# Designing a minibinder around an exposed methionine

At the centre of this site is a methionine: a long, flexible, greasy side chain on a helix, with a histidine right after it. It belongs to uroporphyrin-III C-methyltransferase from Novacetimonas, an enzyme of the tetrapyrrole pathway. The binder is a 92-residue helical minibinder.

Target sequence: MPDIKIKRVYDTPDPHDGVRILVDRLWPRGLHKSDVHMEYWLKDVAPSPELRRWFGHDPANWNMFQIRYRQELMHGNADLSRLMHLAGQQNVTLLYAAHNTQCNHALILQDFLRKTVAEQKMHG

Starting binder: DDEYDEDYSEEEASYFAELYALLNGGADESADSYDAFLAYMDRALDVLMKMLEKGLISDEEAERLYKLAFKNFFRRNPQYSSYRRFFRRMFQ

The methionine is the target's Met74. In the starting model, four binder residues reach it: Tyr34 and Leu38 on helix 3, and Phe87 and Phe91 on helix 5. Around it lie greasy target residues (Trp54, Met64, Ile67, Phe112) and polar or charged ones (Arg68, Gln71, His75, Lys115, Glu119). Binder helix 4 covers Met64 and Ile67.

Every structure and every binding outcome here comes from computation; nothing was measured in a lab. Each candidate is compared with the current lead, which at first is the starting binder.

## L45A, E63D and F86H

Do L45A and E63D, on helices 3 and 4, together with F86H on helix 5, favour or disfavour binding to the target? They disfavour it, with a large predicted loss, so the lead stays. Leu45 had packed on the target's Arg68 and Gln71, and alanine hardly reaches them. Asp63 trades Ile67 for Asn63. His86 gives up Phe112 and Thr116 for a hydrogen bond to Glu119. Lost greasy contact is a plausible cause, though the three swaps can't be separated.

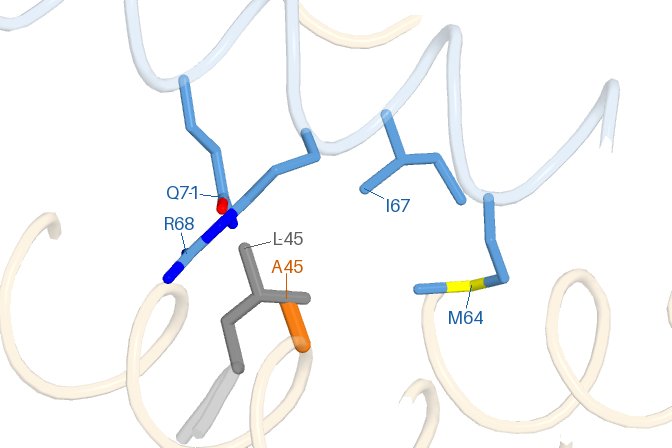
L45A beside the target's Met64, Ile67, Arg68 and Gln71, with the old side chain in gray, the new one in orange and target residues in blue. Here and below, any dashes link polar atoms that lie close in one sampled model; the description keeps to bonds found in a majority of the models.

## Y34L, F87Y and R89H

Might the variant with Y34L on helix 3 and F87Y and R89H on helix 5 be expected to bind more poorly? No; predicted binding is about the same, and the lead is kept. Tyr34's side chain had a hydrogen bond to the backbone of Met74, while Leu34 makes no lasting contact. Tyr87 still packs on Met74. Arg89 had a salt bridge with Glu119, and His89 rests on Lys115 instead. The contacts alone don't explain why these losses cost so little.

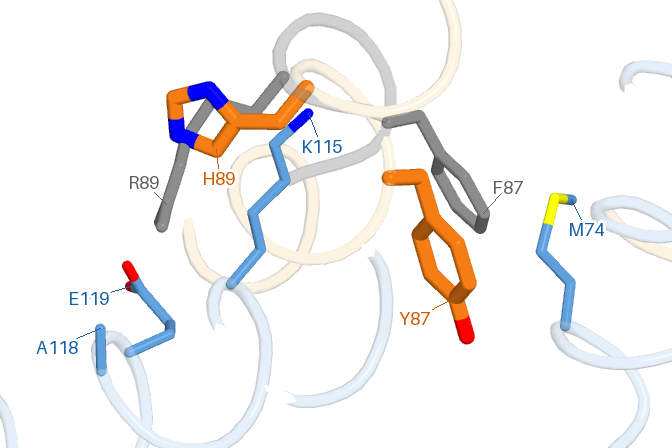
R89H and F87Y near the target's Met74, Lys115, Ala118 and Glu119.

## L45I, A62Q and M90K

Is it true that L45I on helix 3, A62Q on helix 4 and M90K on helix 5 would leave binding unaffected? No, it is predicted to drop sharply, and the lead stands. Leu45 sat on Arg68 and Gln71, Ala62 on Met64, and Met90 on Phe112 and Lys115. The model finds no dependable placement for the variant, so its new contacts can't be read. One likely problem is Lys90, which brings a positive charge to where Met90 touched the target's own Lys115.

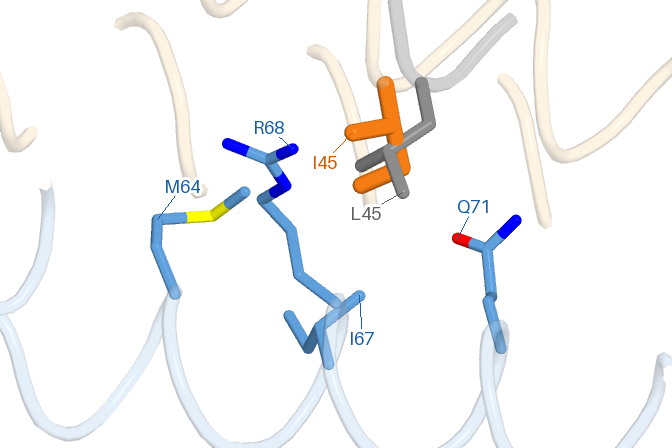
L45I with the target's Met64, Ile67, Arg68 and Gln71.

## L45Y, D59Q, Y66R and F91Y

Is the interaction with the target likely to be reinforced by L45Y on helix 3, D59Q and Y66R on helix 4, and F91Y on helix 5? No, it is likely undermined, by a wide predicted margin, and the lead is unchanged. Tyr66 had packed on Ile67 and hydrogen-bonded to Gln71; Phe91 had covered Ile67, Arg70 and Met74. Asp59 was only close to Ala60 and Met64. The docked arrangement is no longer reliable. Arg66 may contribute, since it puts a charge against greasy Ile67.

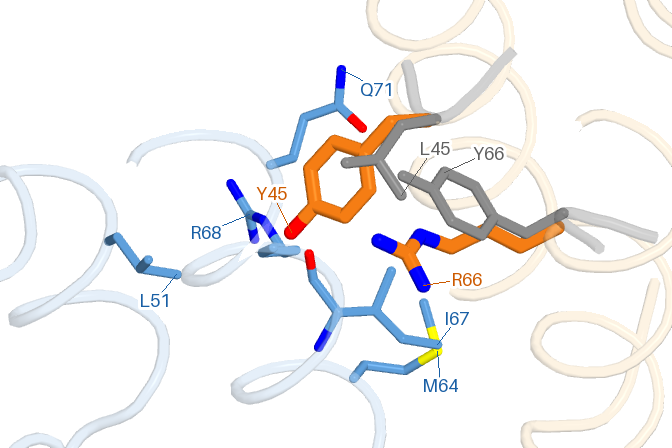
L45Y and Y66R, laid onto the earlier design's pose, near the target's Leu51, Met64, Ile67, Arg68 and Gln71.

## D42R, E63D and F86Y

Is the variant with D42R on helix 3, E63D on helix 4 and F86Y on helix 5 predicted to bind more strongly? No, it appears to bind far more weakly, and the lead holds. Asp42 had hydrogen bonds to the target's Gln71 and His75, Glu63 lay against Ile67, and Phe86 packed on Phe112 and Thr116. No trustworthy pose remains to show what replaced them. Arg42 reverses the charge in a spot close to Arg68, which may be part of the trouble.

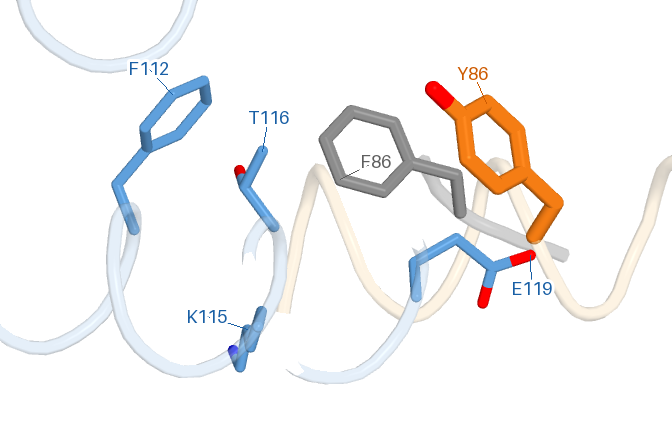
F86Y near the target's Phe112, Lys115, Thr116 and Glu119.

## L23Y, E63A and S81R

Do L23Y on helix 2, E63A on helix 4 and S81R on helix 5 favour or disfavour binding? They do neither: the prediction is about level, and the lead stays. Positions 23 and 81 have no steady target contact before or after. Glu63 had packed on Ile67, and Ala63 only brushes Asn63, Met64 and Ile67. Glutamate had no charged partner there, so losing its charge probably gives up little.

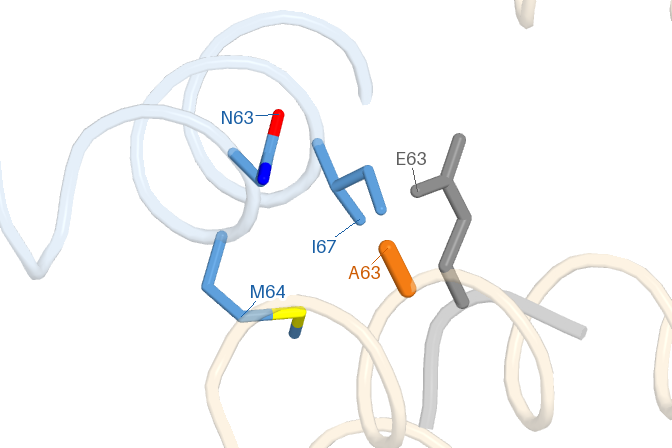
E63A facing the target's Asn63, Met64 and Ile67.

## D42S, A62Q, F86H and F87M

Might the variant with D42S on helix 3, A62Q on helix 4, and F86H and F87M on helix 5 be expected to bind more poorly? Yes, much poorer binding is predicted, so the lead remains. The swaps touch Asp42's hydrogen bonds to Gln71 and His75, Ala62's contact with Met64, Phe86's with Phe112 and Thr116, and Phe87's with Met74. The model can't place the result dependably. Serine lacks aspartate's charge, and histidine is more polar than phenylalanine; either could hurt.

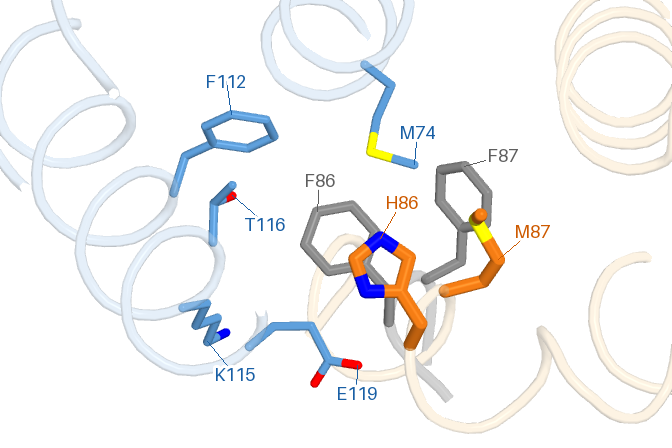
F86H and F87M near the target's Met74, Phe112, Lys115, Thr116 and Glu119.

## L38F, A62V, E63K and F91H

Is it true that L38F on helix 3, A62V and E63K on helix 4, and F91H on helix 5 would leave binding unaffected? No, a steep drop is predicted, and the lead is retained. Leu38 had packed on Met74 and His75, Ala62 on Met64, Glu63 on Ile67, and Phe91 on Ile67, Arg70 and Met74. Their replacements have no reliable position. Polar His91 seems a poor match for the greasy part of that surface, though the blame can't be assigned.

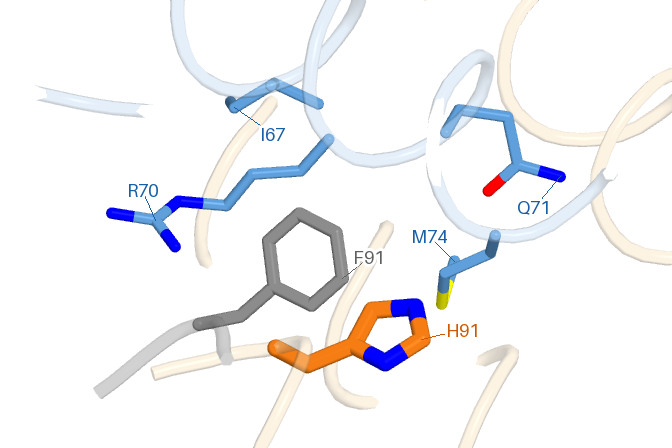
F91H near the target's Ile67, Arg70, Gln71 and Met74.

## D42Y, D59S and A62R

Is the interaction likely to be reinforced by D42Y on helix 3 with D59S and A62R on helix 4? No, it is likely undermined, with a large predicted loss, and the lead is untouched. Asp42 had bonded to Gln71 and His75, Asp59 lay near Ala60 and Met64, and Ala62 packed on Met64. No dependable pose survives. Arg62 is a likely suspect, being long and charged where a small alanine had met a greasy methionine.

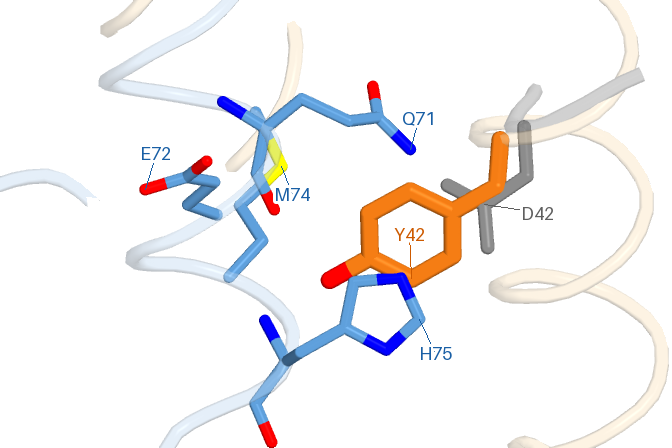
D42Y, laid onto the earlier design's pose, near the target's Gln71, Glu72, Met74 and His75.

## L45V, R89Q and F91I

Is the variant with L45V on helix 3 and R89Q and F91I on helix 5 predicted to bind more strongly? No, it appears comparable, so the lead stays. Val45 keeps Arg68 but loses Gln71. Gln89 keeps the backbone hydrogen bond to Lys115 but not the salt bridge with Glu119. Ile91 makes only faint contact with Arg70 and Met74, where Phe91 had packed firmly. New contacts from Tyr34 and Phe37 to Met74 may compensate.

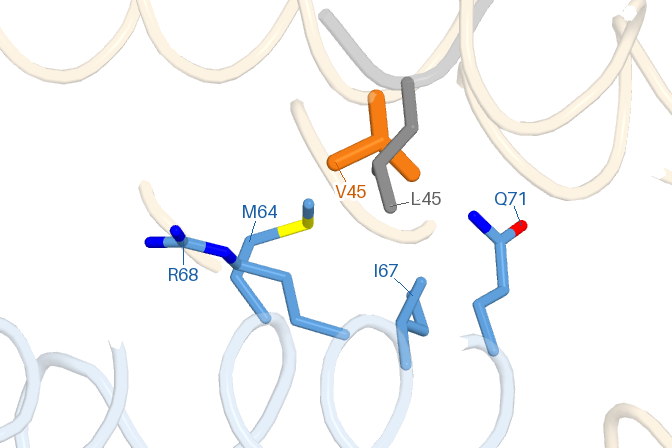
L45V near the target's Met64, Ile67, Arg68 and Gln71.

## A62L, E63Q and Y66L

Do A62L, E63Q and Y66L, all on helix 4, favour or disfavour binding? They disfavour it strongly in the prediction, and the lead is kept. Leu62 still packs on Met64, but Gln63 scarcely meets Ile67, and Leu66 loses both Tyr66's packing on Ile67 and its hydrogen bond to Gln71. The binder also shifts, giving up Met49's contact with Trp54. Leucine can't form a side-chain hydrogen bond, which may explain part of the loss.

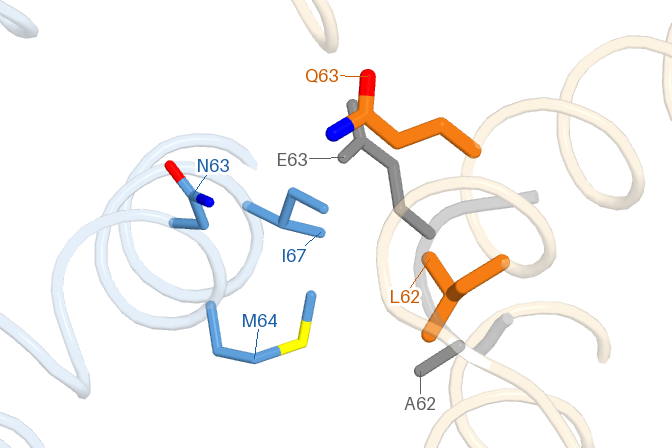
E63Q and A62L near the target's Asn63, Met64 and Ile67.

## M41R, M49Q and F86H

Might the variant with M41R and M49Q on helix 3 and F86H on helix 5 be expected to bind more poorly? Yes, far poorer binding is predicted, and the lead stands. Met49 had packed on Trp54, Met64 and Arg68, Phe86 on Phe112 and Thr116, while Met41 was merely near Gln71. The variant has no pose worth reading. Glutamine is more polar than methionine, probably a drawback beside Trp54 and Met64.

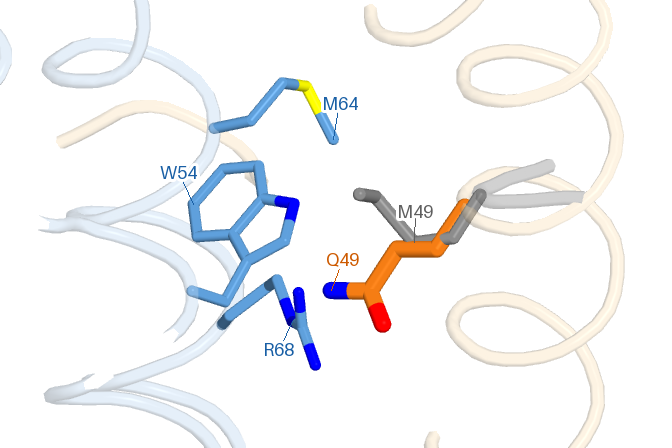
M49Q, laid onto the earlier design's pose, near the target's Trp54, Met64 and Arg68.

## L38A, L45F, L52F and Y66K

Is it true that L38A, L45F and L52F on helix 3, with Y66K on helix 4, would leave binding unaffected? No, binding is predicted to fall heavily, and the lead is unchanged. Leu38 had covered Met74 and His75, Leu45 Arg68 and Gln71, Leu52 Met64, and Tyr66 Ile67 and Gln71. The complex can't be modelled dependably. Ala38 is smaller and Lys66 is charged, so both could weaken greasy contact.

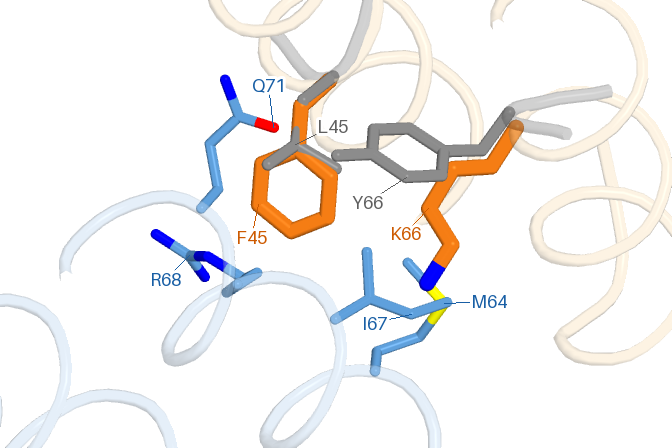
L45F and Y66K, laid onto the earlier design's pose, near the target's Met64, Ile67, Arg68 and Gln71.

## L45D, E63A and R89L

Is the interaction likely to be reinforced by L45D on helix 3, E63A on helix 4 and R89L on helix 5? Yes, it is likely reinforced: predicted binding is better, and all three swaps carry forward in a new current lead. Leu45 had only packed on Arg68 and Gln71; Asp45 forms a salt bridge with Arg68. Ala63 makes light contact with Asn63, Met64 and Ile67. Leu89 gives up Arg89's salt bridge with Glu119 but packs on Met74 and Phe112. Opposite charges meeting at Arg68 probably help, though the gain belongs to the set.

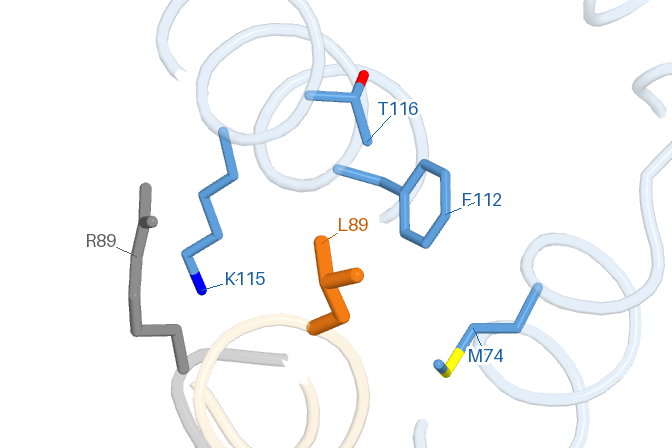
R89L near the target's Met74, Phe112, Lys115 and Thr116, with the old binder laid onto the new pose.

## M41S, M49Q and A63Y

Is the variant with M41S and M49Q on helix 3 and A63Y on helix 4 predicted to bind more strongly? No, it appears to bind far more weakly, and the lead stays. Ser41 keeps Met41's backbone hydrogen bond to Gln71 and adds another. Tyr63 packs on Asn63 and Ile67, more than Ala63 did. Gln49, however, keeps Arg68 and loses Trp54. That lost greasy contact may matter, but it hardly seems enough to explain so large a fall.

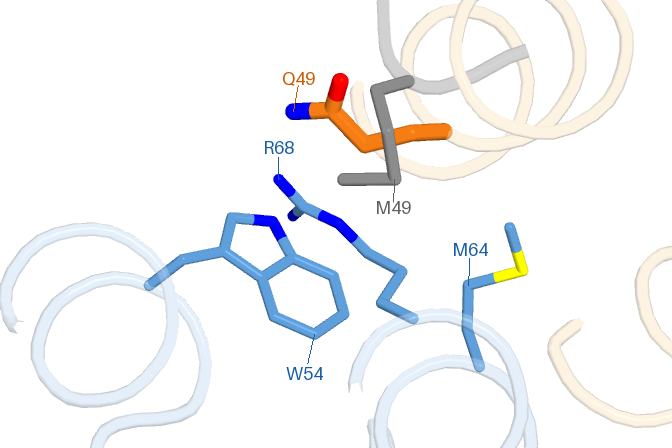
M49Q near the target's Trp54, Met64 and Arg68.

## A13R, S30P, K67R and F86L

Do A13R on helix 2, S30P in a loop, K67R on helix 4 and F86L on helix 5 favour or disfavour binding? They favour it: the prediction improves, and all four swaps join the lead. Positions 13 and 30 touch nothing on the target before or after, and the binder's Arg67 only grazes the target's Ile67. In the previous lead Phe86 already packed on Met74, and Leu86 still does. Met41 now packs on Gln71 and Met74. Leucine keeps position 86 greasy, but the contacts don't show which swap brings the gain.

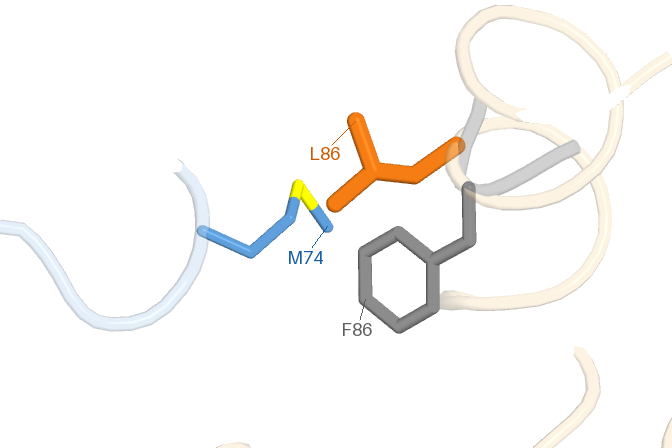
F86L beside the target's Met74.

## D46A, E60A and K71R

Might the variant with D46A on helix 3 and E60A and K71R on helix 4 be expected to bind more poorly? No; predicted binding is similar, and the lead is not replaced. Positions 46 and 71 have no steady contact in either version, and position 60 stays at the fringe of Asn63. Asp45 gains a hydrogen bond to Gln71 while Met41 loses its packing there. With so little contact at the swapped positions, a small effect is unsurprising.

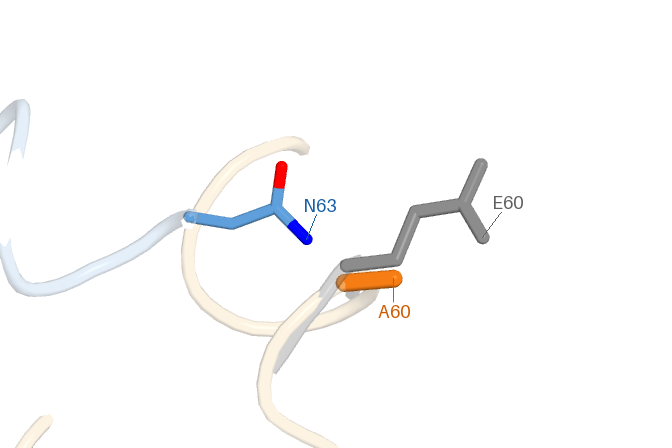
E60A near the target's Asn63.

## The final design

The best design is therefore the lead that took on A13R, S30P, K67R and F86L, on top of L45D, E63A and R89L. It is predicted to bind far better than the starting binder.

Final binder: DDEYDEDYSEEERSYFAELYALLNGGADEPADSYDAFLAYMDRADDVLMKMLEKGLISDEEAARLYRLAFKNFFRRNPQYSSYRRLFRLMFQ

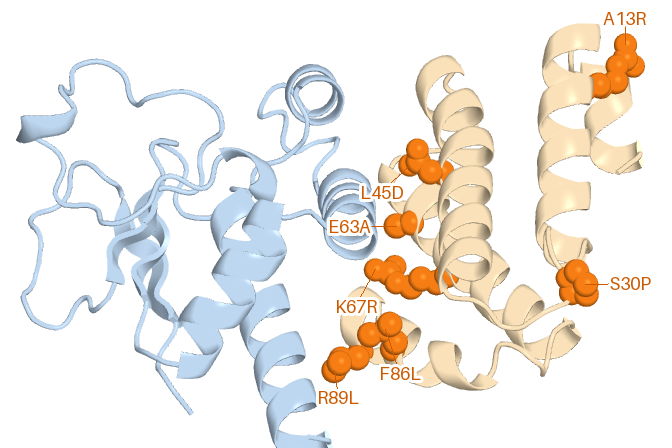
The whole final complex, with the target in pale blue, the binder in pale orange and the side chains that differ from the start as orange spheres.

## What this target wants from a binder

The predictions favor a greasy core with a few well-placed polar contacts. Around Met74, the final model uses Phe37, Leu38, Met41, Leu86 and Phe91. Met49 covers Trp54, Leu52 and Ala62 meet Met64, and Met90 lies on Phe112 and Lys115. Keep these side chains nonpolar, and keep position 62 small: every set that altered Ala62 lost heavily, though never as a lone swap. Both sets with M49Q and all those with histidine or tyrosine at 86 also fell, again in company.

Polar groups look useful where they have partners. Asp45 faces Arg68, Asp42 bonds to His75, Tyr66 bonds to Gln71, and Asp59 bonds to Asn63. Sets that replaced Asp42, Asp59 or Tyr66 all did much worse. At position 45, aspartate appears in the improved set and valine in a neutral one, while sets with alanine, isoleucine, tyrosine or phenylalanine fell.

Some places are forgiving. Position 89 tolerates histidine or glutamine in neutral sets and carries leucine in the final design, where Arg85 makes the salt bridge with Glu119. Ala63 seems acceptable, and Tyr34's hydrogen bond looks dispensable in the one set that removed it. What to avoid, on these predictions, is placing unpartnered charge or extra polarity against the greasy surface, or trading away several core contacts at once.